Interviewer: Let's start with the two sequences. The target is immunity protein 70 of a polymorphic toxin system, from Pseudomonadota, and the sequence shown may be one domain of it.

Target: MGIGIQLGRVTDEIGSSDFLYAFFSTITGNLEPDGWGSRFPIIMKQFYTGCVQKSDAAAALSEMHVIRTELAEMPPAHAIWSLDDRAQRPPWGDDIAPEIDSLGTYFVTAHGRDLITLLIDVLEALQEGEDTSARIVDY

The binder is a 72-residue minibinder.

Starting binder: QLSRAEFVAAFYSEFQKFLQKFRPARDRFYRRKRRGEEEEESEEEIEFKRRLEEFKEIAREYNLPEYYFSTQ

Modelled complex:
Amino acid sequence: MGIGIQLGRVTDEIGSSDFLYAFFSTITGNLEPDGWGSRFPIIMKQFYTGCVQKSDAAAALSEMHVIRTELAEMPPAHAIWSLDDRAQRPPWGDDIAPEIDSLGTYFVTAHGRDLITLLIDVLEALQEGEDTSARIVDY
Amino acid sequence: QLSRAEFVAAFYSEFQKFLQKFRPARDRFYRRKRRGEEEEESEEEIEFKRRLEEFKEIAREYNLPEYYFSTQ
Repeated sequence: MGIGIQLGRVTDEIGSSDFLYAFFSTITGNLEPDGWGSRFPIIMKQFYTGCVQKSDAAAALSEMHVIRTELAEMPPAHAIWSLDDRAQRPPWGDDIAPEIDSLGTYFVTAHGRDLITLLIDVLEALQEGEDTSARIVDY
Repeated sequence: QLSRAEFVAAFYSEFQKFLQKFRPARDRFYRRKRRGEEEEESEEEIEFKRRLEEFKEIAREYNLPEYYFSTQ
């Protein structure tokens, strides 16, 4: 099952639901010691479970910039594939591209896009454009 | 010689490296598109799409787990 992010009539592919969950697991497990959404409620709760409204786009962007900055300070080994099973490893194991030196560049979508950059670009377009929400969808 | 588990790991390792190789070009393409700039299909874009389809064909042929993308 493929997961994408929809803004208006455009859907950008992300990957599998497992891949998306790994991204959110990595955020909360490394950056949210008080639990899921304790620091990033818009990204971790609204976006992950539904959508971000245009009125929340600025706050969502602020959260994503903090996420990008803090993940960029962490090594790839700190990736968490699943919060539910911390022993589970990514399917590609530890043999990753040498250019990946932090969690800030670790997550690349199935269509070759930096996931953090994609999310920021979509939220910027939501804030600046005519669409009322950005939504994670099945496709 | 490789077990199925080793083949799956090798496949997704190579796929991840392939995605990283093209990430800068893909990010540039979508940034220009979002700004409304007219897009020319670059040789990098053509090559990316061709190679992505090759990875998908292998995943479908060998019924590999859908950890990263749908094979449907």

Where do the two meet?

Designer: Most of the binder's side of the interface is its first helix, from Y12 to R34. F48 and L52 on the second helix add to it, as do E66, Y67 and Y68 in the C-terminal loop. On the target, one patch is greasy and aromatic, with W81, P91, W92, I96, A97 and I100. Beside it runs the stretch from T105 to D114, which offers exposed backbone, H111, a glycine at G112, and the charges of R113 and D114. The structures and the direction of every binding change here are computed, and no measurement has confirmed them.

Interviewer: First round, on the binder's second helix. Would F48Y make the binder better?

Designer: Probably not; it looks worse in the predictions. F48 packs on the target's H111 and G112. With Y48 the model finds no placement it trusts, so the new contacts can't be read. One plausible reason is that tyrosine brings a polar hydroxyl to a spot where a purely greasy ring fits. F48 stays.

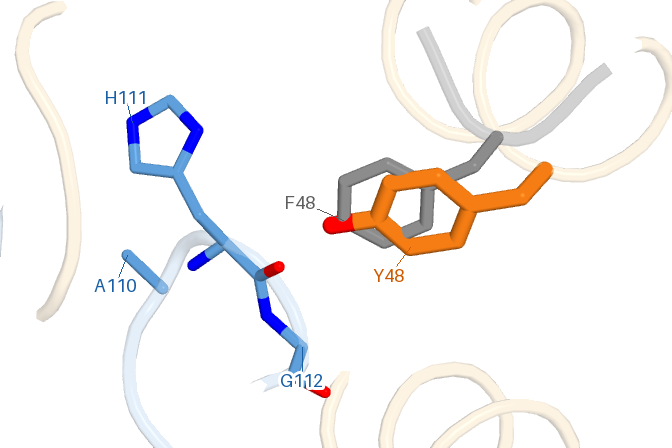
F48Y beside the target's A110, H111 and G112, with the old side chain in gray, the new one in orange and the target in blue. These views use one predicted model apiece and draw its polar contacts as dashes; a bond that most other predictions lack is treated as absent in the text.

Interviewer: Now the middle of helix 1. Tell me what R23Y does to affinity for the target.

Designer: It is predicted to lower it. R23 forms a salt bridge with the target's D114, hydrogen-bonds to the backbone of T105, and packs on T105, V108 and D114. The pose with Y23 is too uncertain to interpret. Tyrosine has no positive charge to pair with D114, which probably accounts for some of the loss. R23 stays.

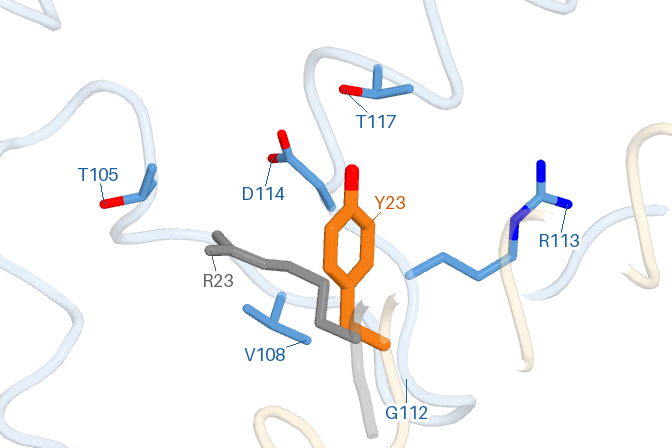
R23Y with the target's T105, V108, G112, R113, D114 and T117.

Interviewer: One turn further along is R26. Does the R26N variant retain less affinity for the target than the running best?

Designer: No, it is predicted to retain about the same. R26 hydrogen-bonds to the backbone of the target's H111 and packs on G112. The shorter N26 only grazes H111, G112 and R113, and R23 loses its hydrogen bond to the T105 backbone. On contacts alone I would expect a drop, so they don't explain the tie. Without a gain, the mutation is not carried forward.

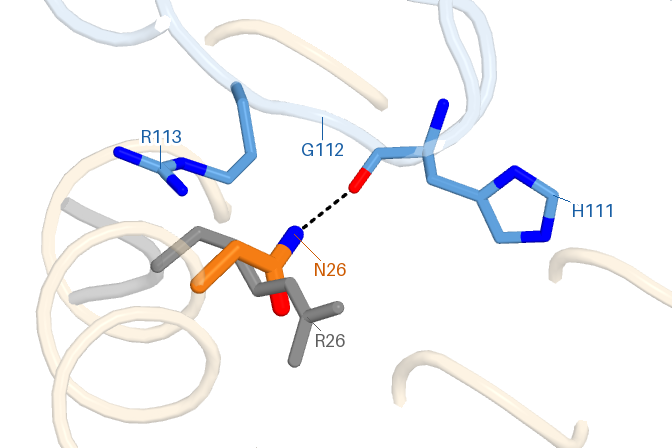
R26N near the target's H111, G112 and R113.

Interviewer: Same position, different chemistry. For the R26M variant, what is the direction of any change in binding?

Designer: Upward: binding is predicted to improve. M26 still packs on the target's G112 but gives up the hydrogen bond to the H111 backbone. L19 also loses its packing on G112, and R23 its hydrogen bond to T105. The gain therefore doesn't come from more contacts. Perhaps a flexible, uncharged, greasy side chain simply suits the glycine surface better than a charged one. R26M joins the running best.

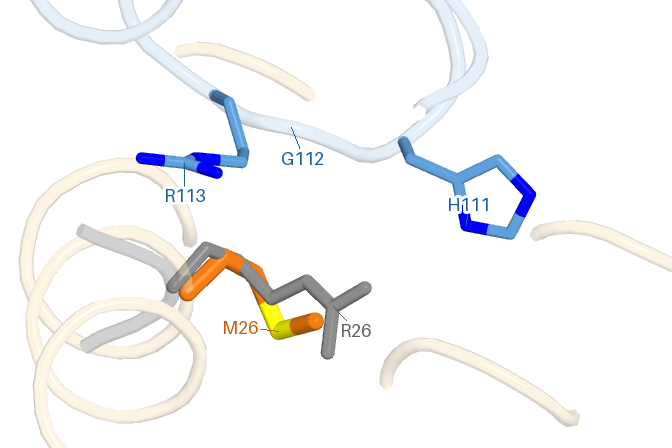
R26M over the target's H111, G112 and R113.

Interviewer: Next door is an acid. Would D27N make the binder better?

Designer: Probably not; it looks far worse in the predictions. The puzzle is that N27 keeps the hydrogen bond D27 makes to the backbone of the target's D114, and R23 even gains packing on T105. The listed contacts don't show the damage. What does disappear is the negative charge, and the target's basic R113 is close by, so I suspect the charge itself matters. D27 stays.

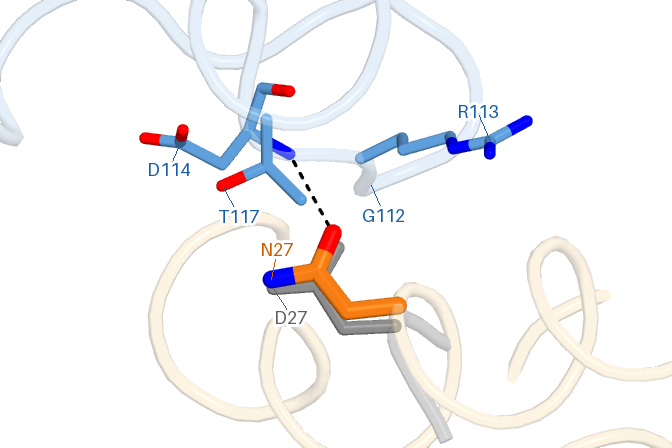
D27N with the target's G112, R113, D114 and T117.

Interviewer: R23Y comes round again, this time with M26 in place. What does it do to affinity now?

Designer: It is predicted to lower it by a large margin. In this background R23 packs on the target's V108 and D114, and once more Y23 gives no pose worth reading. The earlier inference still fits: tyrosine cannot supply the positive charge that suits D114. R23 stays.

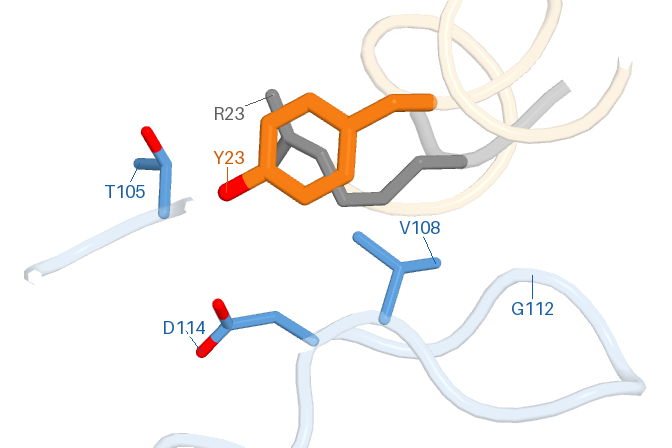
R23Y in the M26 background, with the target's T105, V108, G112 and D114.

Interviewer: Q20 is one turn before R23 on the helix. Does the Q20M variant retain less affinity than the running best?

Designer: No, it is expected to retain about the same. Q20 packs on the target's A97, I100 and V108 and hydrogen-bonds to the T105 backbone. M20 keeps the packing and loses the hydrogen bond. Around it, Q16 gains I100 and Y68 gains T109, while K17 loses I96 and R23 loses V108. These small gains and losses may roughly cancel. Q20 stays.

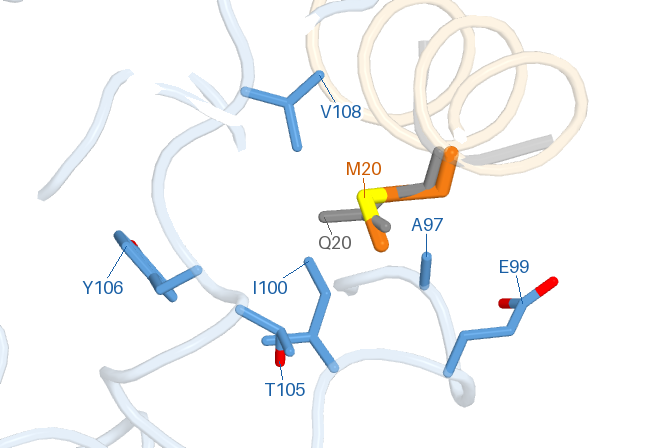
Q20M against the target's A97, E99, I100, T105, Y106 and V108.

Interviewer: Back to 23 with the opposite charge. For the R23E variant, which way does binding go?

Designer: Downward: binding is predicted to deteriorate sharply. R23 packs on the target's V108 and D114, and E23 has no dependable pose. The likely reason is simple: glutamate puts a negative charge next to the acidic D114, where like charges repel. R23 stays.

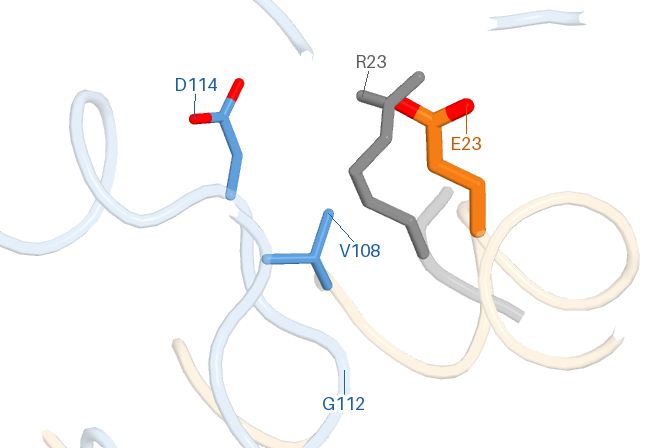
R23E laid onto the earlier design's pose, with the target's V108, G112 and D114.

Interviewer: And position 27 with an aromatic ring. Would D27Y make the binder better?

Designer: Probably not; it looks far worse by prediction. D27 hydrogen-bonds to the backbone of the target's D114, and the model can't place Y27 reliably. Tyrosine removes the negative charge, as asparagine does, and adds bulk too. Both losses fit the idea that the acid's charge is useful here. D27 stays.

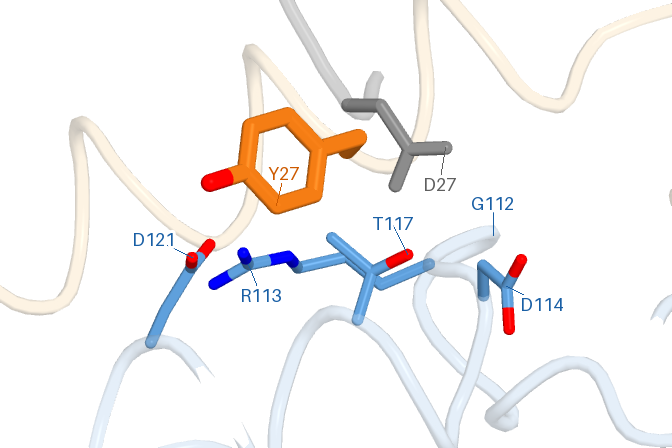
D27Y laid onto the earlier design's pose, near the target's G112, R113, D114, T117 and D121.

Interviewer: Over to the C-terminal loop. Tell me what Y67R does to affinity.

Designer: It is predicted to lower it by a lot. Y67 packs on the target's W81 and P91, and its own backbone hydrogen-bonds to S16. The R67 pose is too unsure to describe. My inference is that a flat aromatic ring suits a tryptophan and a proline better than a long charged chain does. Y67 stays.

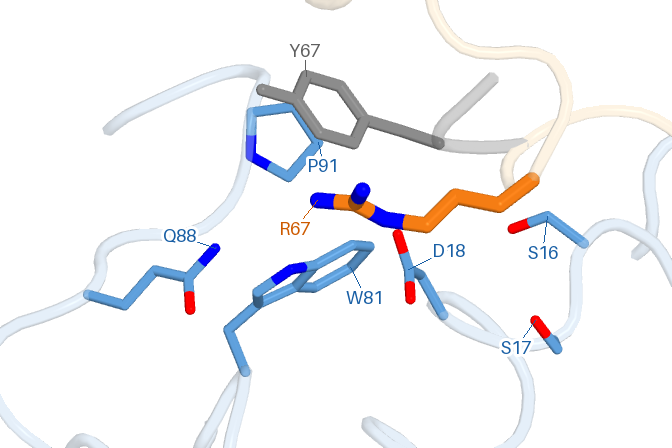
Y67R laid onto the earlier design's pose, with the target's S16, S17, D18, W81, Q88 and P91.

Interviewer: At 26, now a methionine, does the M26E variant retain less affinity than the running best?

Designer: Yes, it is predicted to retain far less. M26 packs on the target's G112, and the model offers no trustworthy position for E26. Glutamate swaps a greasy side chain for a negative charge, which probably suits this glycine surface poorly, though the contacts can't confirm that. M26 stays.

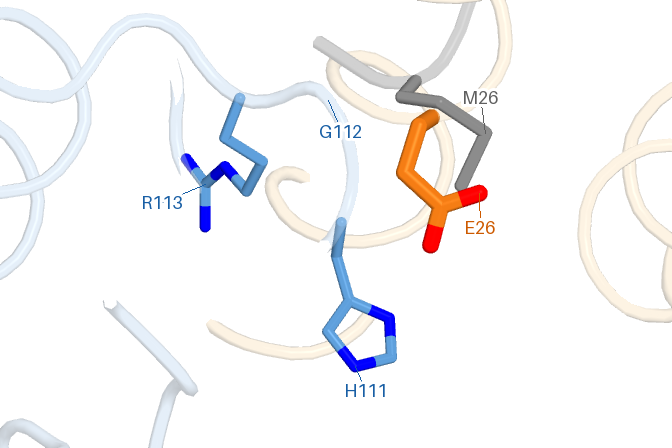
M26E near the target's H111, G112 and R113.

Interviewer: Y67 again, cut right back. For the Y67A variant, which way does binding move?

Designer: Downward, and by a wide margin in the predictions. Alanine has no ring to lay against the target's W81 and P91, and the loop's placement is no longer clear. With arginine and alanine both falling far short, the aromatic side chain itself looks important. Y67 stays.

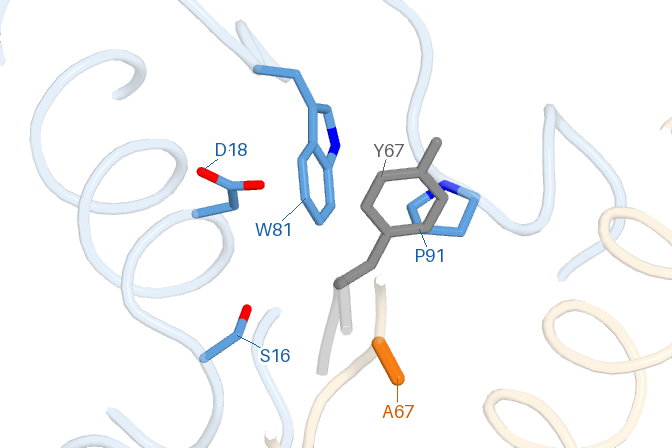
Y67A with the target's S16, D18, W81 and P91.

Interviewer: Position 20 once more. Would Q20V make the binder better?

Designer: Probably, yes. V20 packs on the target's A97, E99 and I100, giving up Q20's contact with V108 and its hydrogen bond to the T105 backbone. Nearby, R23 regains a hydrogen bond to the T105 backbone, D27 forms a salt bridge with R113, and R31 packs on D121, while L19 loses V108. Since the longer methionine brings no gain, compactness may matter here as well as greasiness. Q20V joins the running best.

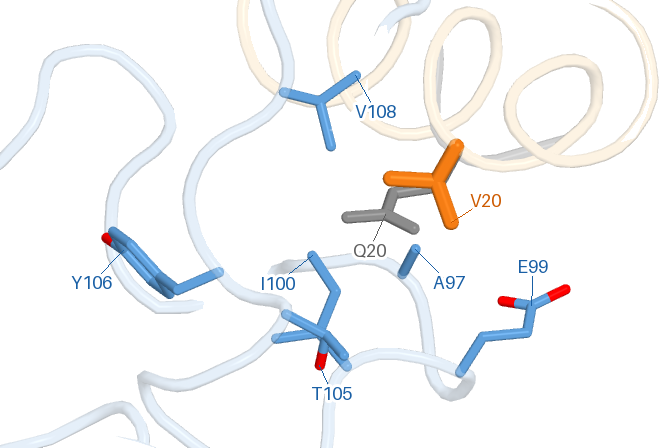
Q20V with the target's A97, E99, I100, T105, Y106 and V108.

Interviewer: Near the start of helix 1, tell me what V8A does to affinity.

Designer: It is predicted to leave it about unchanged. V8 sits at the edge of the interface, with only a marginal touch on the target's P91, and A8 has the same. Trimming a side chain that does so little would be expected to cost little. V8 stays.

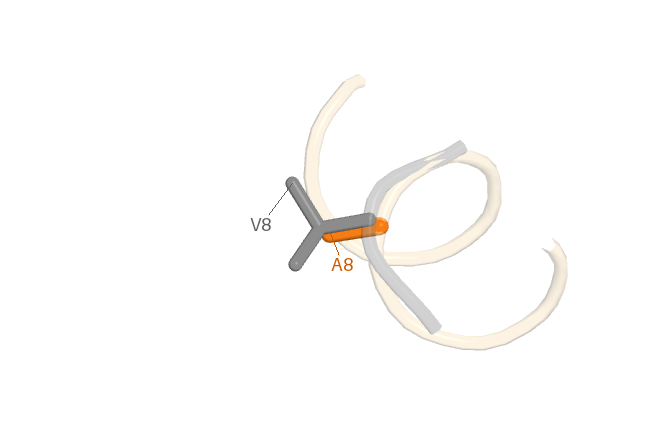
V8A, where no target residue is close enough to be drawn.

Interviewer: Position 23 with the shorter acid. Does the R23D variant retain less affinity than the running best?

Designer: Yes, far less, by prediction. R23 has its salt bridge with the target's D114 here, its hydrogen bond to the T105 backbone, and packing on V108 and D114. D23 does find a contact, hydrogen-bonding to the D114 backbone and packing on that residue, and R34 gains L7. That doesn't rescue it, probably because acid now faces acid. R23 stays.

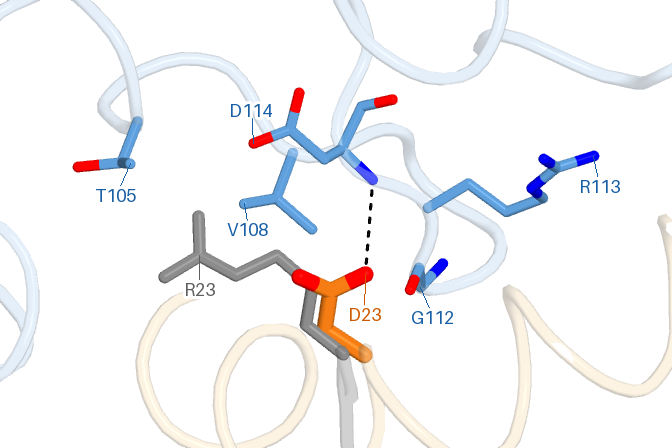
R23D with the target's T105, V108, G112, R113 and D114.

Interviewer: On helix 2, beside F48, is a lysine. For the K49F variant, what is the direction of change?

Designer: Upward: binding is predicted to improve. K49 has no steady contact with the target, and F49 only brushes H111. Other residues gain: L19 packs on V108, Y30 hydrogen-bonds to H111, and Y68 packs on T109. An aromatic side chain near the histidine is a reasonable fit, but so slight a touch doesn't fully explain the gain. K49F joins the running best.

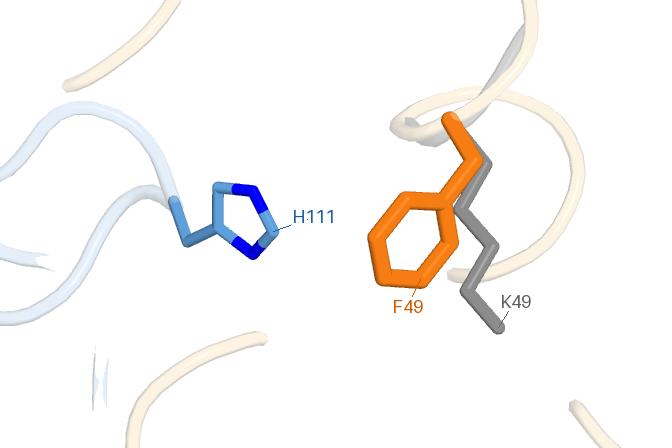
K49F near the target's H111.

Interviewer: Now a small residue made large. Would S13Y make the binder better?

Designer: Probably not; it looks far worse in the predictions. S13 hydrogen-bonds to D95 of the target, to both its side chain and its backbone. Y13 packs on D95, I96 and A97 instead, but K17 loses its salt bridge and packing with D95, and Q16 loses I96. The likely problem is bulk, with the large ring disturbing its neighbours. S13 stays.

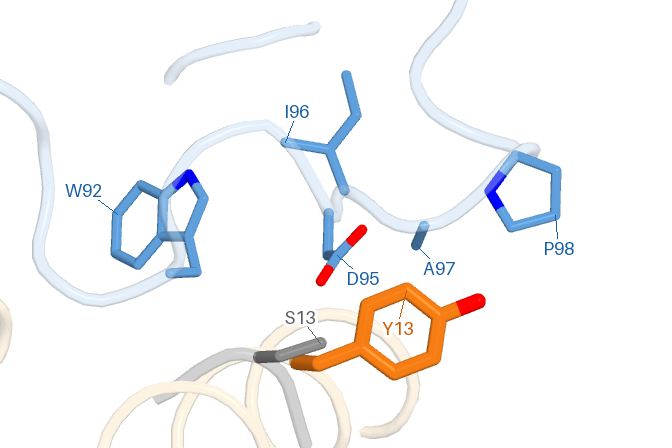
S13Y with the target's W92, D95, I96, A97 and P98.

Interviewer: In the loop, beside Y67, tell me what Y68L does to affinity.

Designer: It is predicted to leave it about the same. Y68 packs on the target's F19, W92, T109 and A110 and hydrogen-bonds to the V108 backbone. L68 keeps F19 and W92, loses the rest, and pairs backbone to backbone with S16. L52 gains H111, while L19 and R23 lose V108. Leucine is greasy enough to hold the core of the contact, which may be why little changes. Y68 stays.

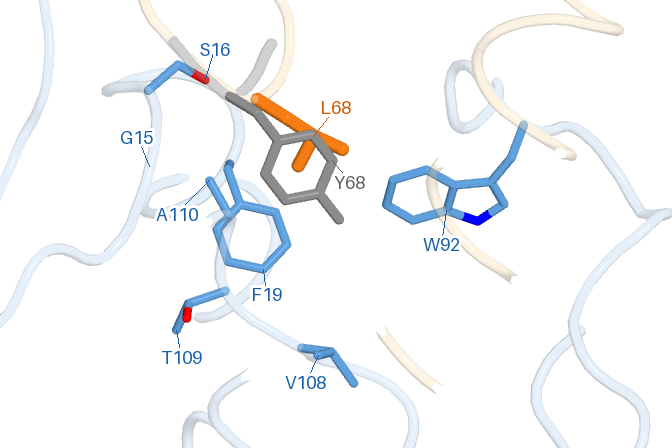
Y68L with the target's G15, S16, F19, W92, V108, T109 and A110.

Interviewer: And Q16, one turn after Y12. Does the Q16Y variant retain less affinity than the running best?

Designer: No, it is predicted to hold more. Y16 still packs on the target's W92 and I96, and trades a hydrogen bond to the A97 backbone for one to the Y106 backbone. L52 gains H111, Y67 gains W81, and Y68's backbone bonds to S16. In exchange, Y12 loses P91 and S13 loses its hydrogen bonds to D95. An aromatic ring against a tryptophan is a natural match. Q16Y joins the running best.

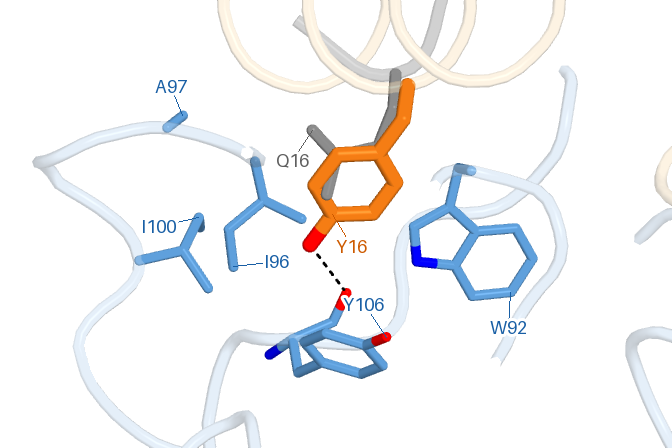
Q16Y with the target's W92, I96, A97, I100 and Y106.

Interviewer: So where does the design end up?

Designer: The last running best is the overall best. It carries R26M, Q20V, K49F and Q16Y, and it is predicted to bind far better than the start, with a confidently modelled interface.

Final binder: QLSRAEFVAAFYSEFYKFLVKFRPAMDRFYRRKRRGEEEEESEEEIEFFRRLEEFKEIAREYNLPEYYFSTQ

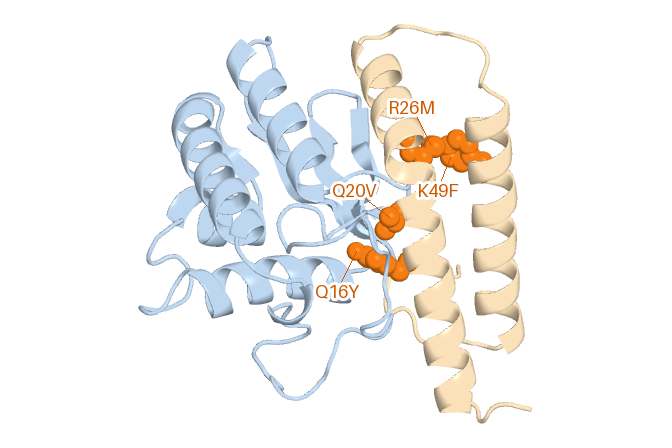
The whole final complex, target in pale blue and binder in pale orange, with the side chains that differ from the start as orange spheres.

Interviewer: What does this target want from a binder?

Designer: The predictions favor matching charge to charge around R113 and D114, and greasy or aromatic side chains nearly everywhere else.

Position 23 wants arginine, facing the target's D114; tyrosine and both acids lose there. Position 27 wants aspartate, near R113, and even the closely similar asparagine falls far behind. Position 67 wants its tyrosine against W81 and P91.

Over G112, position 26 favors methionine. Arginine and asparagine rank alike below it, and glutamate is much worse. Position 20 favors compact valine by A97 and I100, and position 16 favors tyrosine against W92. Position 48 prefers phenylalanine to tyrosine by H111. Phenylalanine at 49 also helps, for reasons the contacts only partly show.

Avoid acids at 23 and 26, and avoid bulk at 13, where a large ring costs K17 its salt bridge with D95. The serine's own hydrogen bonds to D95 seem less critical, since they vanish in the final round while predicted binding still improves. Positions 8 and 68 tolerate the one change tried at each. Y12, L19 and R34 also touch the target, but no mutation tests them, so their importance stays open.